# A nanobody against a Tylenchomorpha protein-tyrosine-phosphatase

The target was a protein-tyrosine-phosphatase from the nematode group Tylenchomorpha, possibly a single domain of a longer protein.

Target sequence: MFVPPKVPEEKPQKPTILFSICEIRPHLFIAGYGAITEKKLKDHGITHVVDCTNIPKSKCYEGIEYFDVPVDDSEMGRLNKYFESSAEFIEQAKSKGGKTIVYCAAGVSRSAALCMVYLMISEKITLEESYIVVCRARPLIAPNNGFWRQMIDFEKEKTGQNTVQLLKGMNRPVPSVYLNKSKIIGST

Starting nanobody (VHH, 117 residues): QVQLQESGGGLVQAGGSLRLSCKASGITFVFDAMTWYRQAPGKERELVALILVTGDIETVDSVKGRFTISRDNVQNTVYLEMNNLKPEDTAVYYCNAADFDEEEEYWGQGTQVTVSS

Here is the predicted structure of the unmutated complex.
Amino acid sequence: MFVPPKVPEEKPQKPTILFSICEIRPHLFIAGYGAITEKKLKDHGITHVVDCTNIPKSKCYEGIEYFDVPVDDSEMGRLNKYFESSAEFIEQAKSKGGKTIVYCAAGVSRSAALCMVYLMISEKITLEESYIVVCRARPLIAPNNGFWRQMIDFEKEKTGQNTVQLLKGMNRPVPSVYLNKSKIIGST
Amino acid sequence: QVQLQESGGGLVQAGGSLRLSCKASGITFVFDAMTWYRQAPGKERELVALILVTGDIETVDSVKGRFTISRDNVQNTVYLEMNNLKPEDTAVYYCNAADFDEEEEYWGQGTQVTVSS
Repeated sequence: MFVPPKVPEEKPQKPTILFSICEIRPHLFIAGYGAITEKKLKDHGITHVVDCTNIPKSKCYEGIEYFDVPVDDSEMGRLNKYFESSAEFIEQAKSKGGKTIVYCAAGVSRSAALCMVYLMISEKITLEESYIVVCRARPLIAPNNGFWRQMIDFEKEKTGQNTVQLLKGMNRPVPSVYLNKSKIIGST
Repeated sequence: QVQLQESGGGLVQAGGSLRLSCKASGITFVFDAMTWYRQAPGKERELVALILVTGDIETVDSVKGRFTISRDNVQNTVYLEMNNLKPEDTAVYYCNAADFDEEEEYWGQGTQVTVSS
């Protein structure tokens, strides 16, 4: 009787996304909540925080200005209420020589969306282009489809352009930018 | 010593459902975050869903609307309810728990999920 060899179970040993802070611009960073320690904020020269977690009494460090975005990562979340105000907060920090970190629970959805919108406003780039920039900095970003709809509507209202479409899928719409994701992250 | 034990994996037909559980033992505190990852053959490990001790959640887009993460802080257990499973969900699913103050994370052994067409 032939007994097939036991397949080794490979445990993940690499550091997780939980502790990574990613640089989008010299003044703009994105992360998940687990990366947020006083030491790491000081080491990156962070002066301003956009906190996209929906956590009552979230920890705040002395000497840092905070802007709260208490929105759940759900398709029903109204993140668009904060698009222009969070972008203004980030830009005001930059104008003073400060640096902003934008974070949510995992740094995948809420914080990614706000960073993309900030880039659209501040750099006058398209939604498609803003995704490319943020995705290169943090390849695991994936705003939920409600946030995608809000960002698509925002781009159309601001510029008349519609550079990202939610494509029909069998179970869920897929943002058109995902079709080229391997090309985007593979160039790094 | 901290141990994480996953359960609930197995073989299921496409369109089916599974509920994964991960119980932490050897601990007197509540983890700051509990996370499910998965790793398919020949691919890198990927985050599936994360839940903070406060209940705040993030889920990757490929499983949104199909997978739901929850946790029981009294039992130190995290769950992954997986619905409408597809062959591309086939992977070893790993439980991760994190203590942010100590920058420590712990891993389970993994549980195989196989989705047949």

The site on the target centred on the loop from C104 to R110, which carries the phosphate-binding motif typical of this enzyme family. Around it lay the target's K14 to F19, Y33 to K40, C52 to I55 and the acidic D72, D73 and E75, with N144, N145 and R172 further along. Numbering is sequential along each chain and follows no antibody scheme.

All structures and binding outcomes here came from a model that predicts structure, and none was measured. Each variant added a mutation to the working design, the best one up to that point, and was compared with it.

## CDR3 and CDR1

F100->R, in CDR3, was predicted to improve binding. The phenylalanine had rested against the target's F19, Y33 and G34. Arginine gave up F19, kept the other two and reached T37, while forming hydrogen bonds to the target's Y33 and the backbone of I36. A long side chain with a polar tip probably suited a surface that offered both packing and hydrogen-bond acceptors. The pose also shifted, and the binder's L52 and E58 lost some contacts, so the effect may not have been purely local. R100 entered the working design.

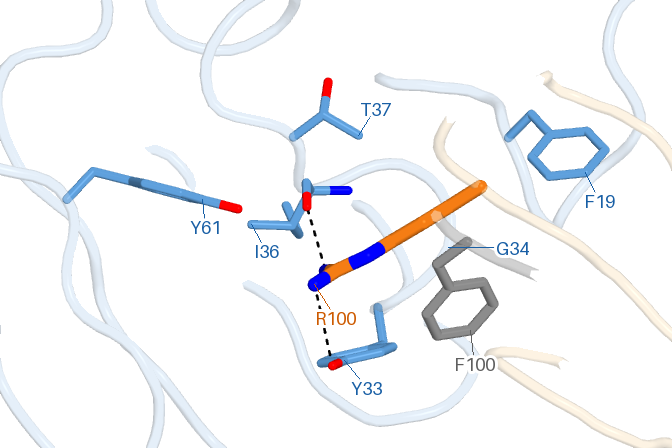
F100->R near the target's F19, Y33, G34, I36 and T37, with the old side chain in gray, the new one in orange and target residues in blue. Dashes in these pictures mark polar contacts in a single prediction; the description keeps to bonds found in a majority of the models.

E103->W, also in CDR3, was predicted to be severely damaging. The glutamate had lain against the target's K40 and formed a salt bridge with it. With tryptophan, the model could not place the nanobody reliably. Replacing the lysine's charge partner with a bulky neutral ring was the likely cause, and E103 stayed.

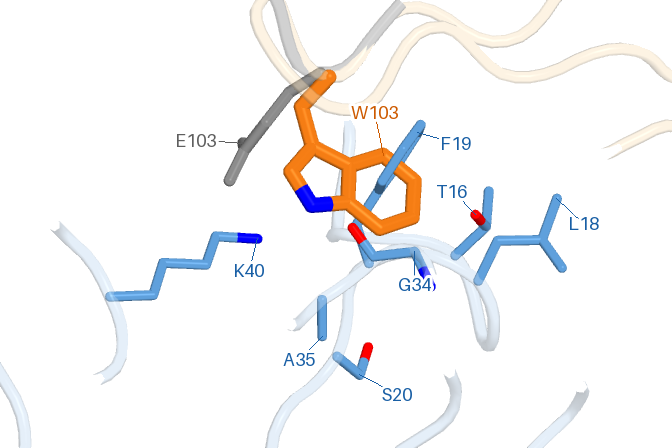
E103->W overlaid on the working design's pose, with the target's T16, F19, G34 and K40 among the residues drawn.

The CDR1 mutation D32->S was computed to be strongly unfavorable. The aspartate had only grazed the target's Y33, yet the serine variant had no dependable binding pose. So faint a contact did not explain the result. D32 may have helped shape the binder's own loops, and it was retained.

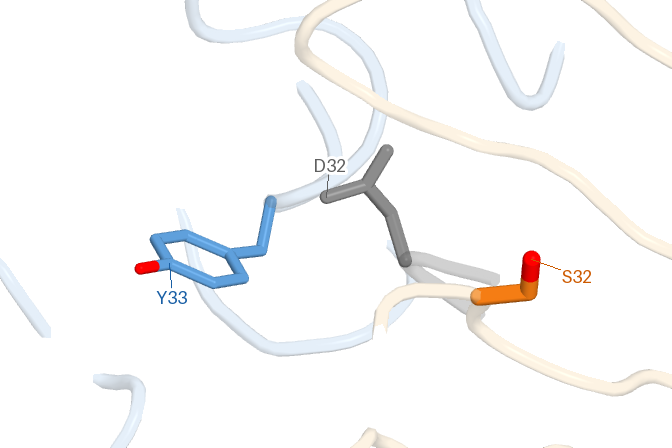
D32->S beside the target's Y33.

With A98->W in CDR3, the nanobody was predicted to bind better. Alanine had touched only the target's F19, whereas tryptophan lay against P15, F19 and G34 and hydrogen-bonded to the G34 backbone. Nearby, the binder's A33 gained contact with the target's F19, and its L47 and L50 with the target's L18. The indole apparently filled a largely nonpolar space while finding a partner for its ring NH. W98 was carried forward.

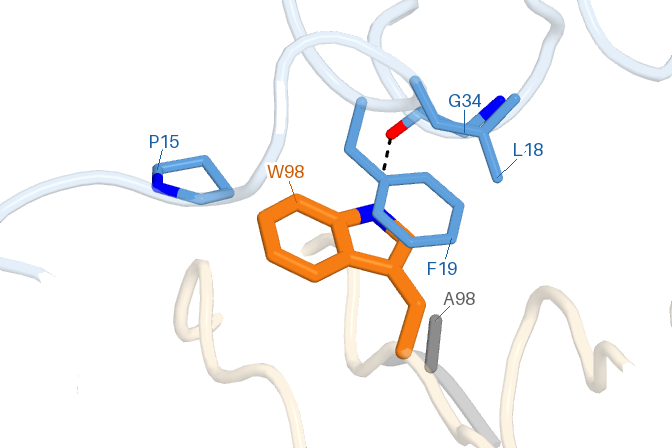
A98->W among the target's P15, L18, F19 and G34.

## CDR2 and position 100

T54->M, in CDR2, was predicted to be advantageous. Both threonine and methionine leaned on the target's I55. Elsewhere, the binder's K64 picked up contact with the target's N144, and its E103 stopped packing against the target's K40. A longer, nonpolar side chain may have matched the isoleucine better, although the contacts alone gave no clear reason. The working design took on M54.

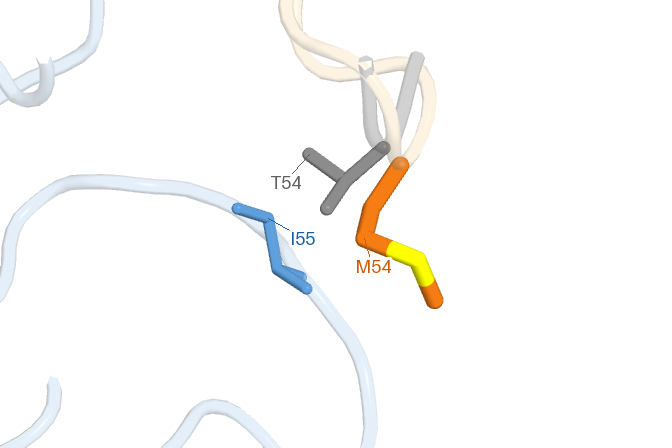
T54->M next to the target's I55.

The CDR2 variant L52->N was predicted to bind far worse. Leucine had bridged the target's Y33 and A105, while asparagine reached only Y33. The binder's D56 came into contact with A105 instead. The amide was of similar size to leucine but gained no hydrogen bond to the target, which suggested that this spot called for a hydrophobic side chain. The mutation was dropped.

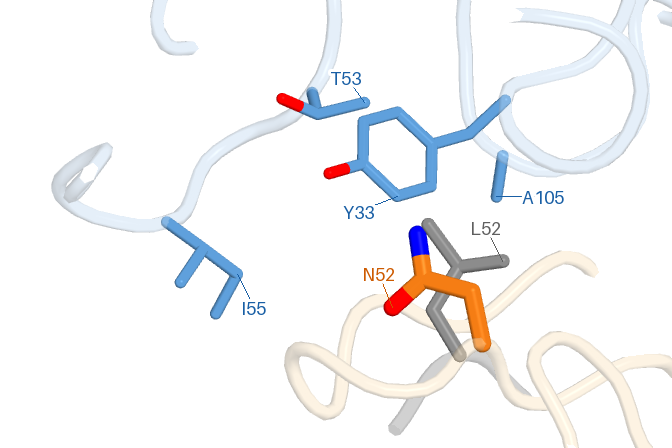
L52->N with the target's Y33, T53, I55 and A105.

R100->F, which restored the original CDR3 residue, was predicted to impair binding severely. Arginine had been hydrogen-bonded to the target's Y33 and I36 backbone, and phenylalanine, which could supply neither bond, left the model without a trustworthy pose. The starting design had accommodated F100, so context evidently mattered. One possibility was competition with the binder's W98, which now occupied the target's F19 and G34, where F100 had once sat. R100 remained.

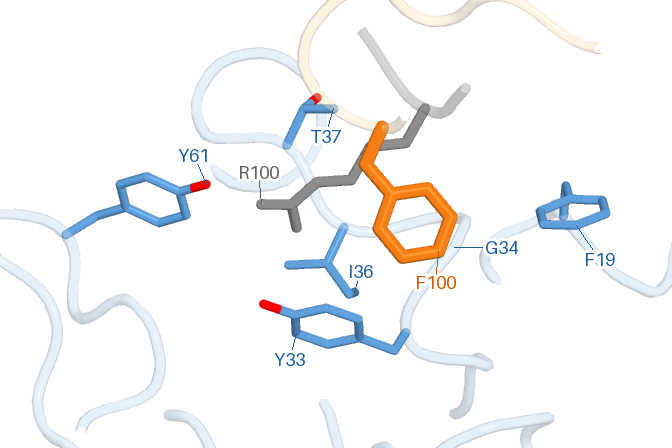
R100->F in the vicinity of the target's F19, Y33, G34, I36 and T37.

In CDR2, D56->H was computed to be highly unfavorable. The aspartate had formed a salt bridge with the target's R110, lain along T53, N54 and I55, and hydrogen-bonded to the N54 backbone. Histidine kept that backbone bond and the I55 contact but lost the salt bridge, and the neighbouring binder residue I57 lost its backbone hydrogen bond to R110. The mutation did remove a negative charge from beside the target's D72, but pairing with R110 seemed to matter much more than that repulsion. D56 was kept.

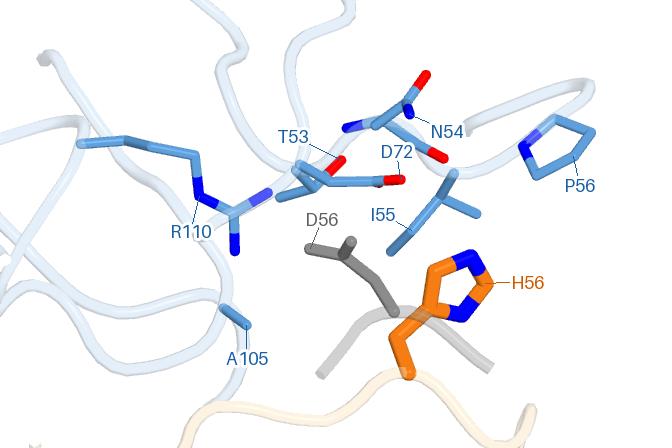
D56->H surrounded by the target's T53, N54, I55, D72 and R110.

L52->I, in CDR2, was computed to be favorable. Isoleucine preserved leucine's contacts with the target's Y33 and A105 and added I55. The binder's V53 also came to rest on the target's Y33, while its D56 lost touch with I55. Taken with the asparagine result, this suggested that the position needed nonpolar character, and that branching closer to the backbone fitted the space better. I52 joined the working design.

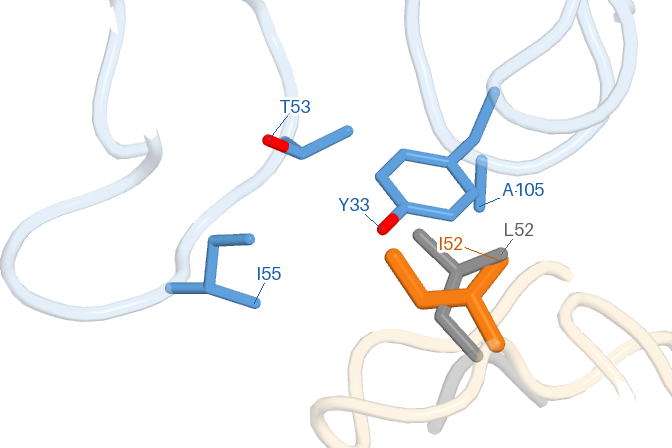
L52->I with the target's Y33, T53, I55 and A105.

## CDR3 along the target's P15 to K40

The variant carrying R100->I was predicted to bind worse. Isoleucine still lay against the target's Y33, G34 and T37, but arginine's hydrogen bonds to Y33 and the I36 backbone were gone. Because the packing partners were unchanged, the comparison pointed to the polar, charged tip as arginine's advantage. Extra contacts between the binder's E58 and the target's C104 and A105 did not compensate, and R100 stayed.

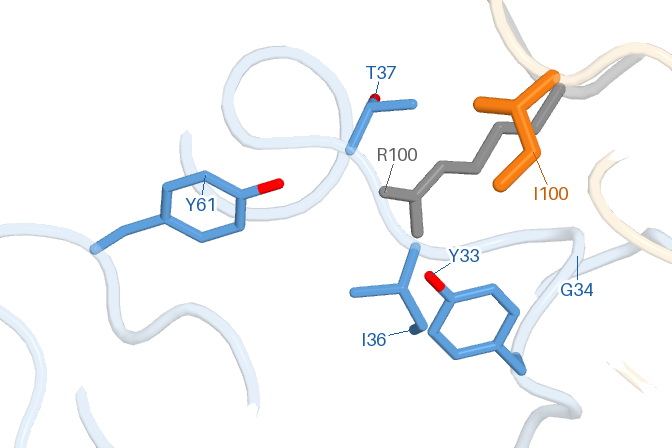
R100->I alongside the target's Y33, G34, I36 and T37.

E103->W, tried on the updated working design, was predicted to be very damaging. By then the glutamate's only contact was its salt bridge with the target's K40, and replacing it once more left no credible pose. The same result in two backgrounds supported a need for the charge, although tryptophan's bulk could also have been responsible. The mutation was set aside.

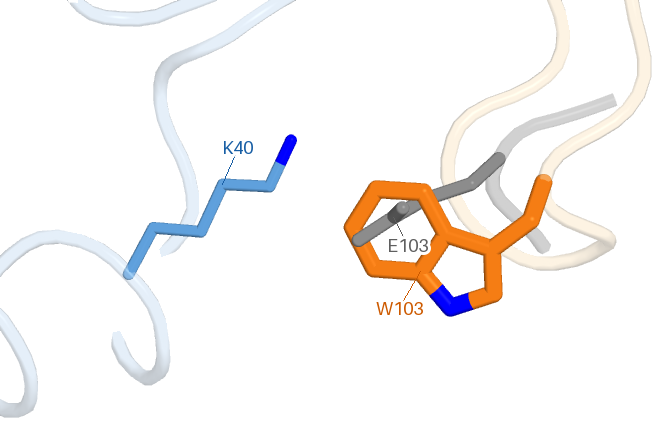
E103->W superposed on the working design's pose, near the target's K40.

W98->P was predicted to impair binding greatly. Proline retained the contact with the target's F19 but lost tryptophan's reach to P15 and G34, along with the hydrogen bond to the G34 backbone. The binder's R100 and V53 also came away from the target's Y33. Beyond leaving space unfilled, proline's constrained backbone may have distorted CDR3. W98 was retained.

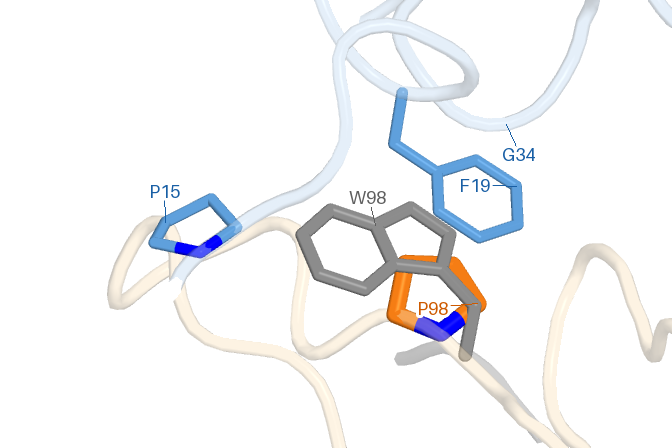
W98->P facing the target's P15, F19 and G34.

E105->Y was computed to be unfavorable. This CDR3 glutamate had hydrogen-bonded to the target's T16 and rested on F19, whereas tyrosine made no lasting contact with the target. An aromatic ring might seem a natural partner for F19, but it apparently could not reproduce the fit of the flexible carboxylate side chain. The working design kept E105.

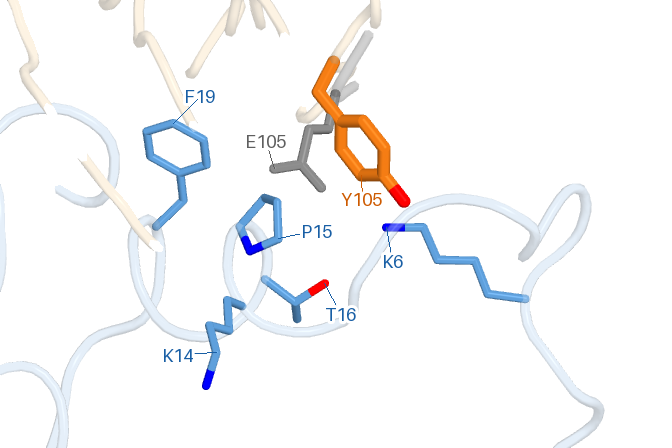
E105->Y near the target's K14, P15, T16 and F19.

## Residues around the target's F19

L50->F, in CDR2, was predicted to bind much worse. Phenylalanine kept leucine's contacts with the target's L18, A105 and A106 and added F19. The binder's E58 meanwhile traded packing on the target's S109 for A105. These contacts did not account for so large a penalty, though the ring may have crowded the phosphate-binding loop. L50 was left in place.

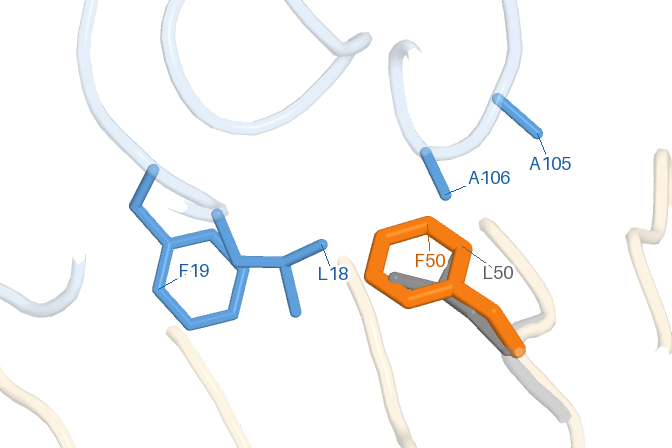
L50->F amid the target's L18, F19, A105 and A106.

R100->F, repeated with I52 present, was predicted to be severely damaging. Without arginine's hydrogen bonds to the target's Y33 and I36 backbone, the model again found no reliable arrangement of the complex. The change in CDR2 had not made phenylalanine acceptable here, and R100 was kept.

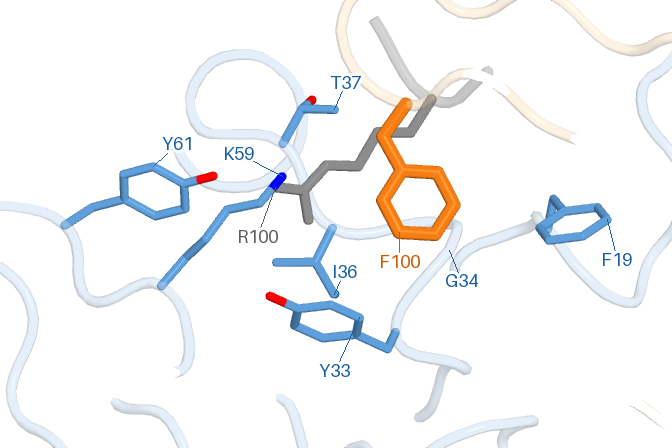
R100->F with the target's F19, Y33, G34, I36, T37 and Y61.

## The assembled interface

The best design overall carried L52->I + T54->M + A98->W + F100->R. It was predicted to bind far better than the starting nanobody, and its interface was modelled with confidence.

Final sequence: QVQLQESGGGLVQAGGSLRLSCKASGITFVFDAMTWYRQAPGKERELVALIIVMGDIETVDSVKGRFTISRDNVQNTVYLEMNNLKPEDTAVYYCNAWDRDEEEEYWGQGTQVTVSS

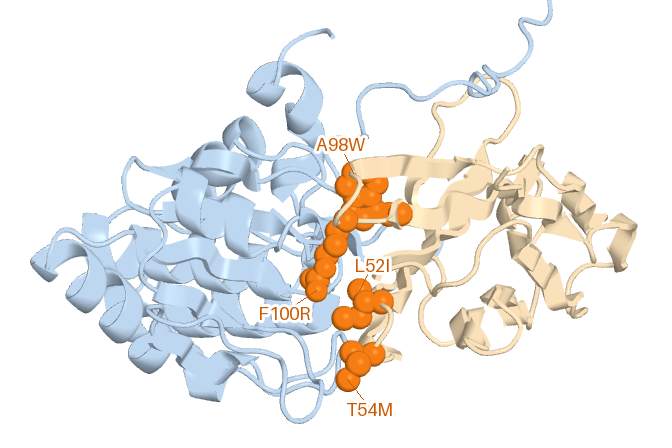
The whole final complex, with the target in pale blue, the binder in pale orange and side chains that differ from the start as orange spheres.

## What this target wants from a binder

In CDR2, the predictions favored aliphatic side chains against the target's L18, Y33, I55, A105 and A106: leucine at binder position 50, isoleucine at 52 and methionine at 54. They also favored aspartate at 56, paired with the target's R110. The binder's E58 engaged that same arginine and the backbone of the phosphate-binding loop, while its framework residues D61 and K64 formed salt bridges with the target's R172 and D73. These three were never mutated, so their importance was inferred from contacts alone.

In CDR3, the predictions favored tryptophan at 98 over the target's P15, F19 and G34, and arginine at 100 to hydrogen-bond with the target's Y33 and I36 backbone. Glutamates were preferred at 103, facing the target's K40, and at 105, facing its T16.

The predictions argued against a polar residue at binder position 52, proline at 98, a purely hydrophobic residue at 100, and aromatic rings at 50, 56, 103 or 105. They also favored keeping the binder's D32, despite how little it touched the target.